The target is an anti-sigma regulatory factor (a serine/threonine protein kinase) from Promicromonosporaceae.

Target sequence: MIVRRELDAAPSAVDEVLELVDGLTAGLGETVAFDLRLACEEIFVNIVSYAYPGGTGRASLTWEHDPVARRVTVTFEDSGIPFNPLDQPAPDLGVPIAEREIGGLGIVMARQRVDEMRYERAHGRNVLTLVKECRA

Starting nanobody, numbered sequentially along the chain: QVKLQQSGGGLVQPGGSLRLSCAASESVIRNSAVGWYRQAPGNQRELVATISTRGLPFYADSVKGRFTISRDNAKNTVYLQMNNLEPGDTAVYYCNLLVAVSPYGADDYWGQGTQVTVSS

In silico complex, binder last:
């Protein structure tokens, strides 16, 4: 099953993304649904926040569910400025966790909840892909 | 390092209410995704409710409309309000925090568990 949606890269579209994910994860189990919802929220908010500084733009979401492989692949694309949310500076390990300033924290949480996350800049587009195994 | 202390469980009759609390030892709730899970004897641990860092809740179908997750960042505490409890809600309830500990990773922290028993 493949589903594709075009979206405004705007805060008003976050609920639309989450409603789509909730519908597409029906029957995949609650933990899988939550993990994909968390990851999709964090990725889309990143696009809204950083892809089009001082302006507006579009994003796309491609959802691929392979029930034989028991795998979901979600691809987000935008035509904004190059921005790899997976490329983070090294942490200051001398500071306690509660005191650390960690920008873009949502993406690291999303990476913990999915099986693969990768970024590519191709053909003037940011392409962020996640993979989640749906093992019963 | 981060420790979670749970409270608020107990024995209640069907139709009753309980509120579970989960207090973190450090001021990390505002930067965490929070979840409540439950496990009945002989079953796998299942998700009950979550709340994102942006305050967006998610509920398992079996508890929608009856349970409410919330957090109080000032008290560094997460709550699960459970209303109209049913015998099928009997389980040990665990809170979970997913905390970003660096730009490269996040860690899960689990509370010790709180027994909820719904019995007439």
């Amino acid at each position: 099953m493949i589903v594709r949606r075009e979206l405004d890269a705007a805060p008003s579209a976050v609920d639309e993304v989450l409603e789509l994910v909730d519908g597409l994860t029906a029957g995949l189990g609650e933990t899988v649904a939550f993990d994909l919802r968390l990851a999709c929220e964090e990725i889309f908010v990143n696009i809204v926040s950083y892809a089009y500084p001082g302006g507006t733009g579009r994003a796309s979401l491609t959802w691929e569910h392979d029930p034989v492989a028991r795998r979901v692949t979600v691809t987000f694309e935008d035509s904004g400025i190059p921005f790899n949310p997976l490329d983070q500076p090294a942490p200051d390990l001398g500071v306690p966790i509660a005191e650390r300033e960690i920008g873009g924290l949502g993406i690291v949480m999303a990476r913990q909840r999915v099986d693969e996350m990768r970024y590519e800049r191709a053909h003037g587009r940011n392409v962020l892909t996640l993979v989640k195994e749906c093992r019963a | 390092q981060v420790k979670l202390q749970q409270s608020g469980g107990g024995l209640v009759q069907p139709g009753g209410s309980l509120r579970l609390s989960c207090a973190a030892s450090e001021s990390v709730i505002r930067n965490s995704a929070v979840g409540w899970y439950r496990q009945a004897p002989g079953n796998q641990r299942e998700l009950v409710a979550t709340i994102s860092t942006r305050g967006l809740p998610f509920y398992a179908d079996s508890v929608k409309g009856r349970f409410t997750i919330s957090r109080d960042n000032a008290k560094n505490t997460v709550y699960l309000q459970m209303n109209n409890l049913e015998p099928g809600d009997t389980a040990v309830y665990y809170c979970n925090l997913l905390v970003a500990v660096s730009p490269y990773g996040a860690d899960d922290y689990w509370g010790q568990g709180t027994q909820v028993t719904v019995s007439s």

All structures and effects described here are computed predictions, so real binding may differ.

The first candidate combines T53R in CDR2 with V99I in CDR3. The binder's Thr53 rests against target Met109, while its Val99 only grazes target Ile97. Were the binder to take on both mutations, the predicted result would be an improvement in binding. Arg53 keeps the Met109 contact and adds a salt bridge to target Glu42, and the larger Ile99 settles against Ile97. Either the charge pairing or the fuller hydrophobic contact could be responsible. This becomes the working design.

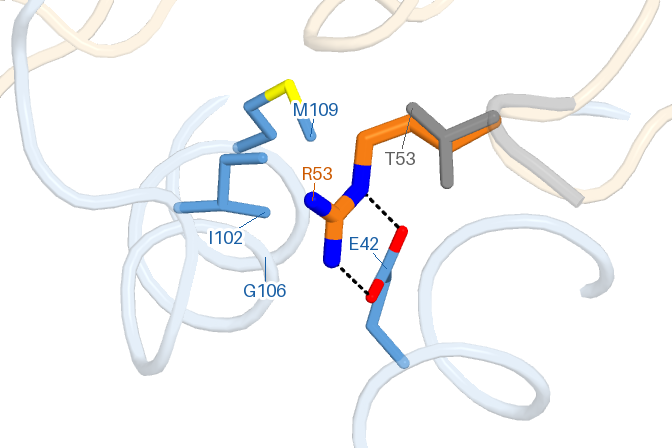
T53R near target Glu42, Ile102 and Met109, with the old side chain in gray, the new one in orange and target residues in blue. Throughout, dashed lines are the polar contacts of just the one model drawn; the text follows the consensus of the predictions, so the two can differ.

Next come N31F in CDR1 and P103V in CDR3. Asn31 skims target Ile97, Ala98, Arg100, Ile102 and Met109, and Pro103 lies against target Ala90 and Pro91. With these mutations, the binder is expected to bind about as tightly as before. Phe31 meets target Ala98 and Ile102, Val103 retains only Ala90, and contacts elsewhere with target Glu30, Leu38 and Gln112 drop away. Gains and losses may cancel, and neither mutation is kept.

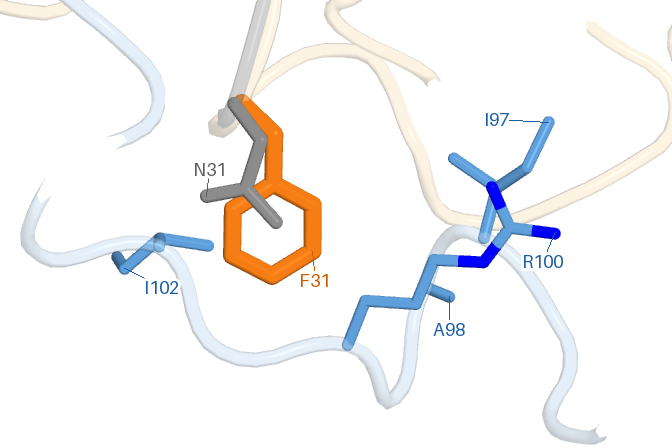
N31F beside target Ile97, Ala98, Arg100 and Ile102.

R54Y and L56S both alter CDR2, where Arg54 touches target Val45 and Leu56 touches target Leu18. The variant is modelled to bind more tightly than the working design. Tyr54 lies along target Glu41, Glu42 and Val45 and hydrogen-bonds to Glu42, while Ser56 hydrogen-bonds to Glu41. Hydroxyl donors plausibly suit this acidic stretch of helix, though the effects of the two mutations cannot be separated. Both are carried forward.

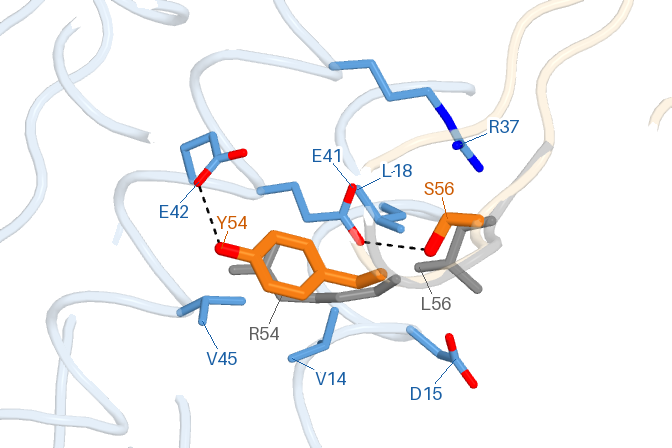
R54Y and L56S with target Leu18, Glu41, Glu42 and Val45.

S56G removes the hydroxyl that bonds to target Glu41, and its partner Y59R replaces a CDR2 tyrosine with no lasting target contact. Adopting the pair would bring a predicted loss of binding. Gly56 makes a backbone hydrogen bond to target Arg37 instead, and Arg59 finds no steady partner. The missing Glu41 bond or a floppier loop may be the cost, although Y59R could also contribute. The pair is dropped.

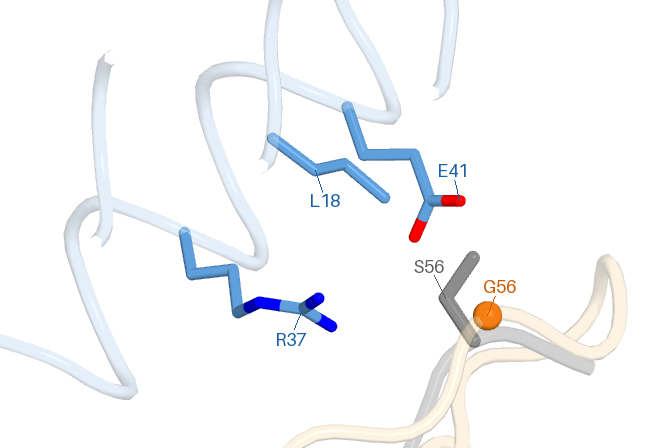
S56G near target Leu18, Arg37 and Glu41.

L98F changes a CDR3 leucine that sits against target Met109 and Arg113. With L98F, the binder is expected to bind more tightly. Phe98 keeps those neighbours and also reaches target Leu38 and Gln112. As the only mutation, it gets the credit, probably because the broad ring fills more of the space between the helices bearing Leu38 and Met109. It joins the working design.

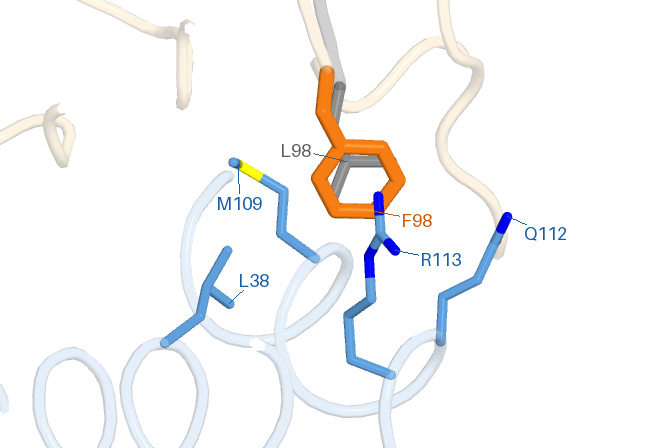
L98F among target Leu38, Met109, Gln112 and Arg113.

Another candidate pairs S27L in CDR1 with P103N in CDR3. Ser27 just brushes target Ala98, and Pro103 now contacts target Ala90 and Leu93. The complex is predicted to be about as tight as the working design's. Leu27 has no stable hold on the target, and Asn103 touches only Ala90, suggesting that these peripheral contacts matter little. The working design stays as it is.

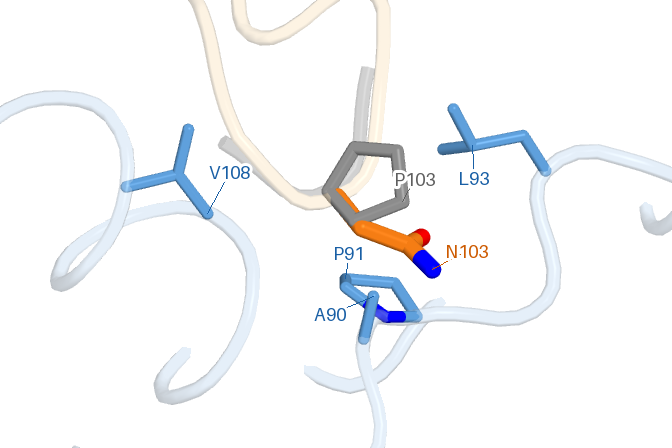
P103N beside target Ala90, Pro91 and Leu93.

A33Y in CDR1 arrives with P57T in CDR2. The binder's Ala33 scarcely reaches target Leu38 and Met109, while the Pro57 backbone hydrogen-bonds to target Arg37. Were the binder to take on both, the computed result would be better binding. Tyr33 nestles against target Leu38, Glu42 and Met109 and hydrogen-bonds to Glu42, and Thr57 preserves the backbone bond. Elsewhere, binder Arg53 gains a hydrogen bond to the backbone of target Gly103, and framework Leu47 shifts from target Phe34 to Glu30. Tyrosine filling an underused space is the likeliest explanation, but it is not tested alone. Both mutations are kept.

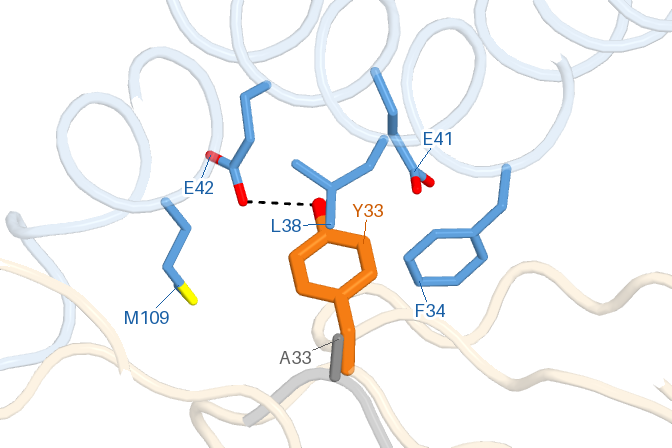
A33Y with target Phe34, Leu38, Glu42 and Met109.

Y33L and P103G replace that tyrosine, with its contacts to target Leu38, Glu42 and Met109, and the proline touching target Ala90 and Leu93. With this pair, the binder is expected to bind far less tightly. Leu33 contacts target Phe34 and Leu38 but loses Glu42 and Met109, and Gly103 only skims target Pro91 and Val108. Binder Arg53 also moves its backbone partner from target Gly103 to Ile102. Losing the ring and hydroxyl while loosening CDR3 could explain the drop, and neither mutation is retained.

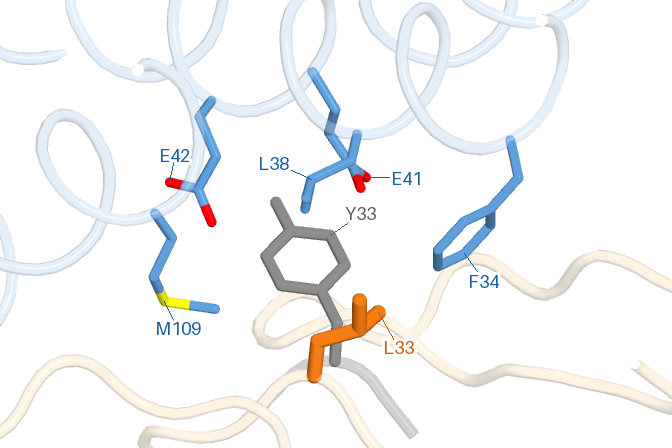
Y33L with target Phe34, Leu38, Glu42 and Met109.

N31V swaps a CDR1 asparagine that now leans on target Ile102. The variant is predicted to bind less tightly than the working design. Val31 still touches Ile102, and new contacts appear elsewhere with target Ile97 and Arg37, but binder Val101 and Tyr104 lose their hold on target Ile102 and Leu93, respectively. The local contact does not explain the result; the branched side chain may disturb nearby loops. Asn31 stays.

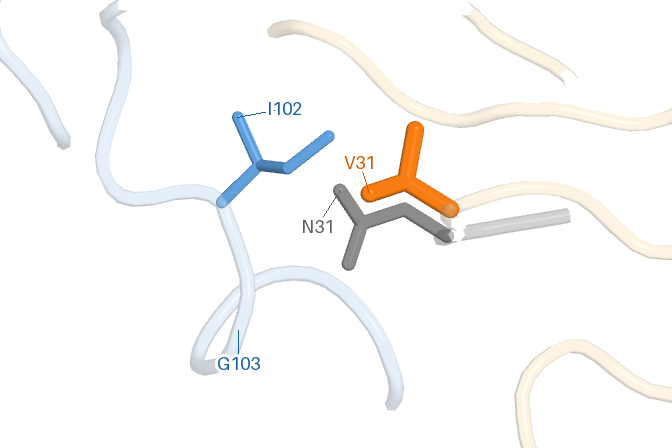
N31V next to target Ile102 and Gly103.

F98D and V101E put acidic residues into CDR3. Phe98 contacts target Leu38, Met109 and Arg113, while Val101 touches target Ile97 and Ile102 and has a backbone hydrogen bond with target Arg100. Taking on both would cause a large predicted loss of binding. Asp98 keeps Met109 and forms a salt bridge with Arg113 but loses Leu38, and Glu101 gives up the valine's partners for target Leu105. The salt bridge apparently cannot repay the cost of placing charges against hydrophobic surfaces. Both are discarded.

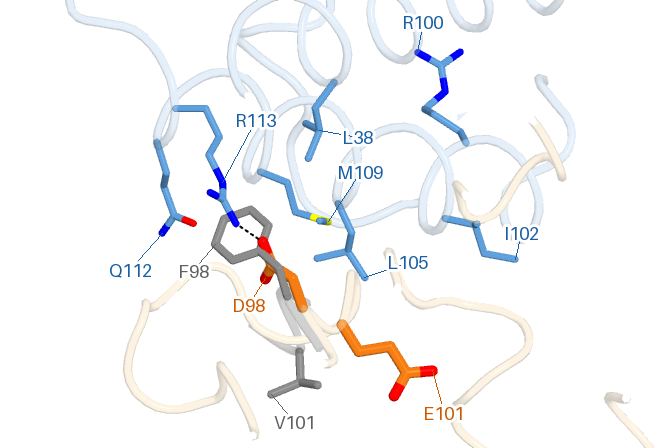
F98D and V101E with target Leu38, Ile102, Leu105, Met109 and Arg113.

T50I and R53H return to CDR2. Thr50 touches target Phe34, and Arg53 engages target Glu42, Met109 and the Gly103 backbone. With these mutations, the binder is expected to bind less tightly. Ile50 still meets Phe34, but His53 manages only a hydrogen bond to Glu42, and binder Ser52 loses its bond to target Glu41. Histidine is shorter and mostly neutral, so it probably cannot stand in for arginine, though T50I may share the blame. Neither is kept.

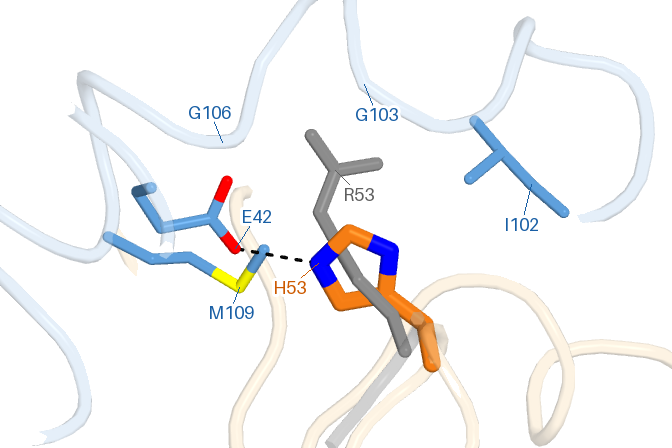
R53H near target Glu42, Gly103 and Met109.

F58M in CDR2 is paired with G105L in CDR3. Phe58 lies against target Asp22 and Arg37, and Gly105 has only glancing contact with target Val108 and Gln112. The modelled complex is weaker than the working design's. Met58 touches the target's Ala33, Phe34 and Arg37, while the binder's new Leu105 engages no better than glycine. Binder Arg53, Val101 and Ser102 also lose contacts with target loop residues. Either removing the ring or restricting the CDR3 backbone might shift the fit, and the candidate is set aside.

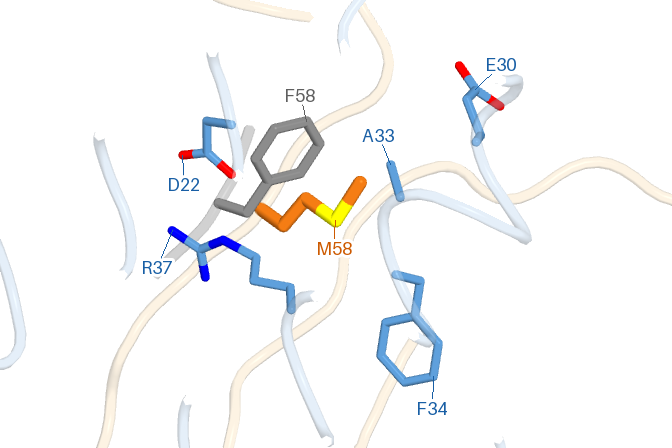
F58M with target Asp22, Ala33, Phe34 and Arg37.

S102N changes a CDR3 serine that touches target Leu93. Were the binder to adopt it, the prediction is essentially no change in binding. Asn102 touches the same leucine and adds no hydrogen bond, so either small polar residue seems to serve. The working design keeps Ser102.

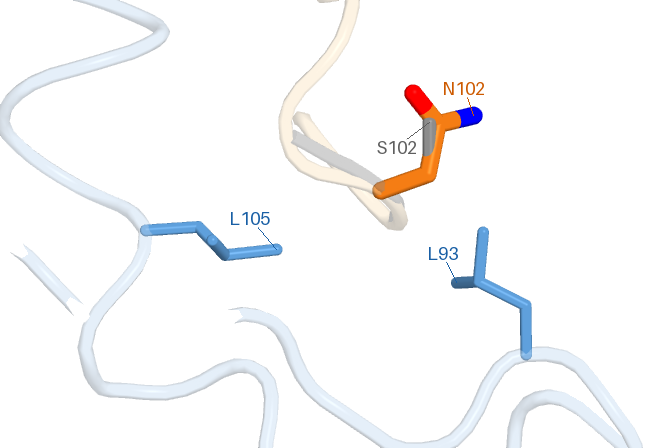
S102N beside target Leu93 and Leu105.

F98N replaces the CDR3 ring that contacts target Leu38, Met109 and Arg113. With F98N, the binder is expected to bind less tightly. Asn98 hardly reaches those residues, and binder Arg53, Val101 and Tyr104 lose contacts with the target's loop residues. Since asparagine is neutral, this suggests that losing nonpolar bulk is costly even without adding a charge. Phe98 remains.

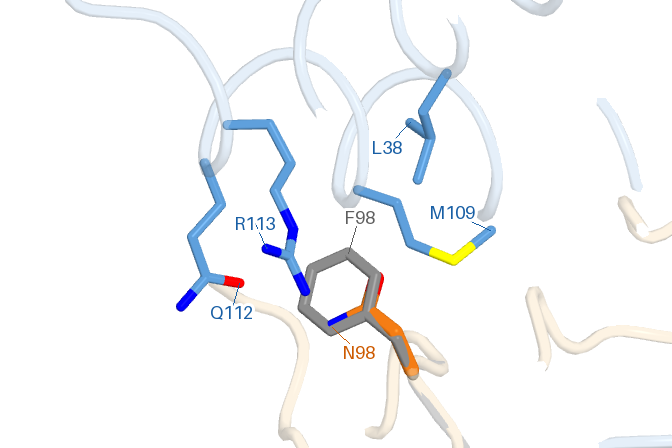
F98N among target Leu38, Met109, Gln112 and Arg113.

S52D in CDR2 comes with D108E in CDR3. Ser52 hydrogen-bonds to target Glu41, and Asp108 forms a salt bridge with target Arg113. The variant is computed to bind far less tightly than the working design. Glu108 preserves that bridge, and Asp52 gains one with target Arg37, but it also sits close to the negative Glu41. Binder Ser56 loses its bond to Glu41, and binder Phe58 leaves Arg37. Charge repulsion is the likely problem, although the longer Glu108 cannot be cleared. Both are dropped.

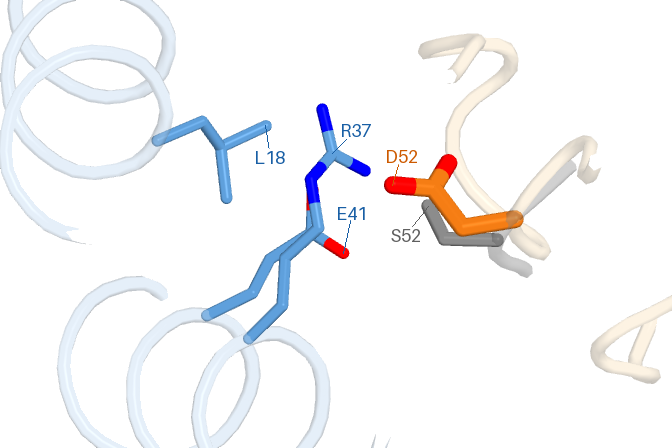
S52D near target Leu18, Arg37 and Glu41.

Y33M and F98I exchange aromatic side chains for aliphatic ones. Both rings touch target Leu38 and Met109, with Tyr33 also bonding to target Glu42 and Phe98 reaching target Arg113. Were the binder to take on this pair, the expected result would be a large loss of binding. Met33 contacts only target Phe34 and Leu38, while Ile98 keeps Met109 and Arg113 but trades Leu38 for Phe34. Hydrophobicity alone seems insufficient here, with ring shape and the tyrosine hydroxyl plausibly mattering too. Neither mutation is carried forward.

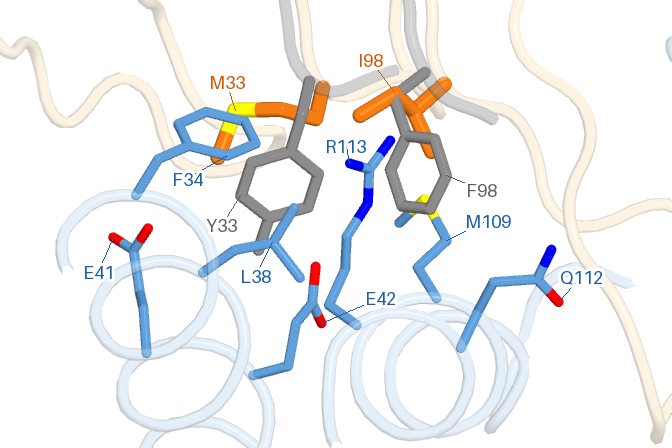
Y33M and F98I with target Phe34, Leu38, Glu42, Met109 and Arg113.

The best design overall carries A33Y, T53R, R54Y, L56S, P57T, L98F and V99I. It is predicted to bind far better than the starting nanobody, and its interface is modelled with confidence.

Final sequence: QVKLQQSGGGLVQPGGSLRLSCAASESVIRNSYVGWYRQAPGNQRELVATISRYGSTFYADSVKGRFTISRDNAKNTVYLQMNNLEPGDTAVYYCNLFIAVSPYGADDYWGQGTQVTVSS

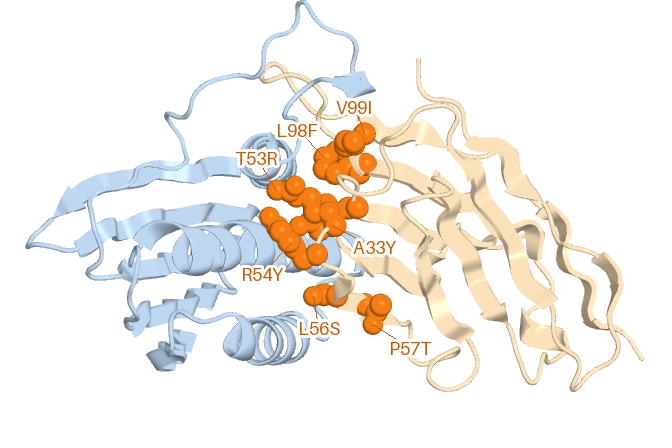
The whole final complex, with the target in pale blue, the binder in pale orange and side chains that differ from the start as orange spheres.

For this target, the predictions favor aromatic bulk over Leu38 and Met109, bordered by hydrogen-bond donors for Glu41 and Glu42. On the binder, that means phenylalanine at 98 and tyrosine at 33, whose hydroxyl also reaches target Glu42. Binder Arg53 and Tyr54 address the same glutamate with a positive charge and a hydroxyl, while the small, neutral Ser52 and Ser56 bond to target Glu41. Around this core, the favored design keeps Phe58 against target Arg37, hydrophobic Val101 against target Ile97 and Ile102, and acidic Asp108 paired with target Arg113. The evidence is cleanest at position 98, since most other preferences come from paired mutations.

The predictions argue against shrinking the binder's rings at 33 and 98, shortening Arg53, or putting valine at 31. They also disfavor acidic residues beside target Glu41 or on the hydrophobic patches, even where a new salt bridge forms. Binder positions 27, 102 and 103 look more tolerant, with glycine at 103 a possible exception, but no candidate that alters them improves predicted binding.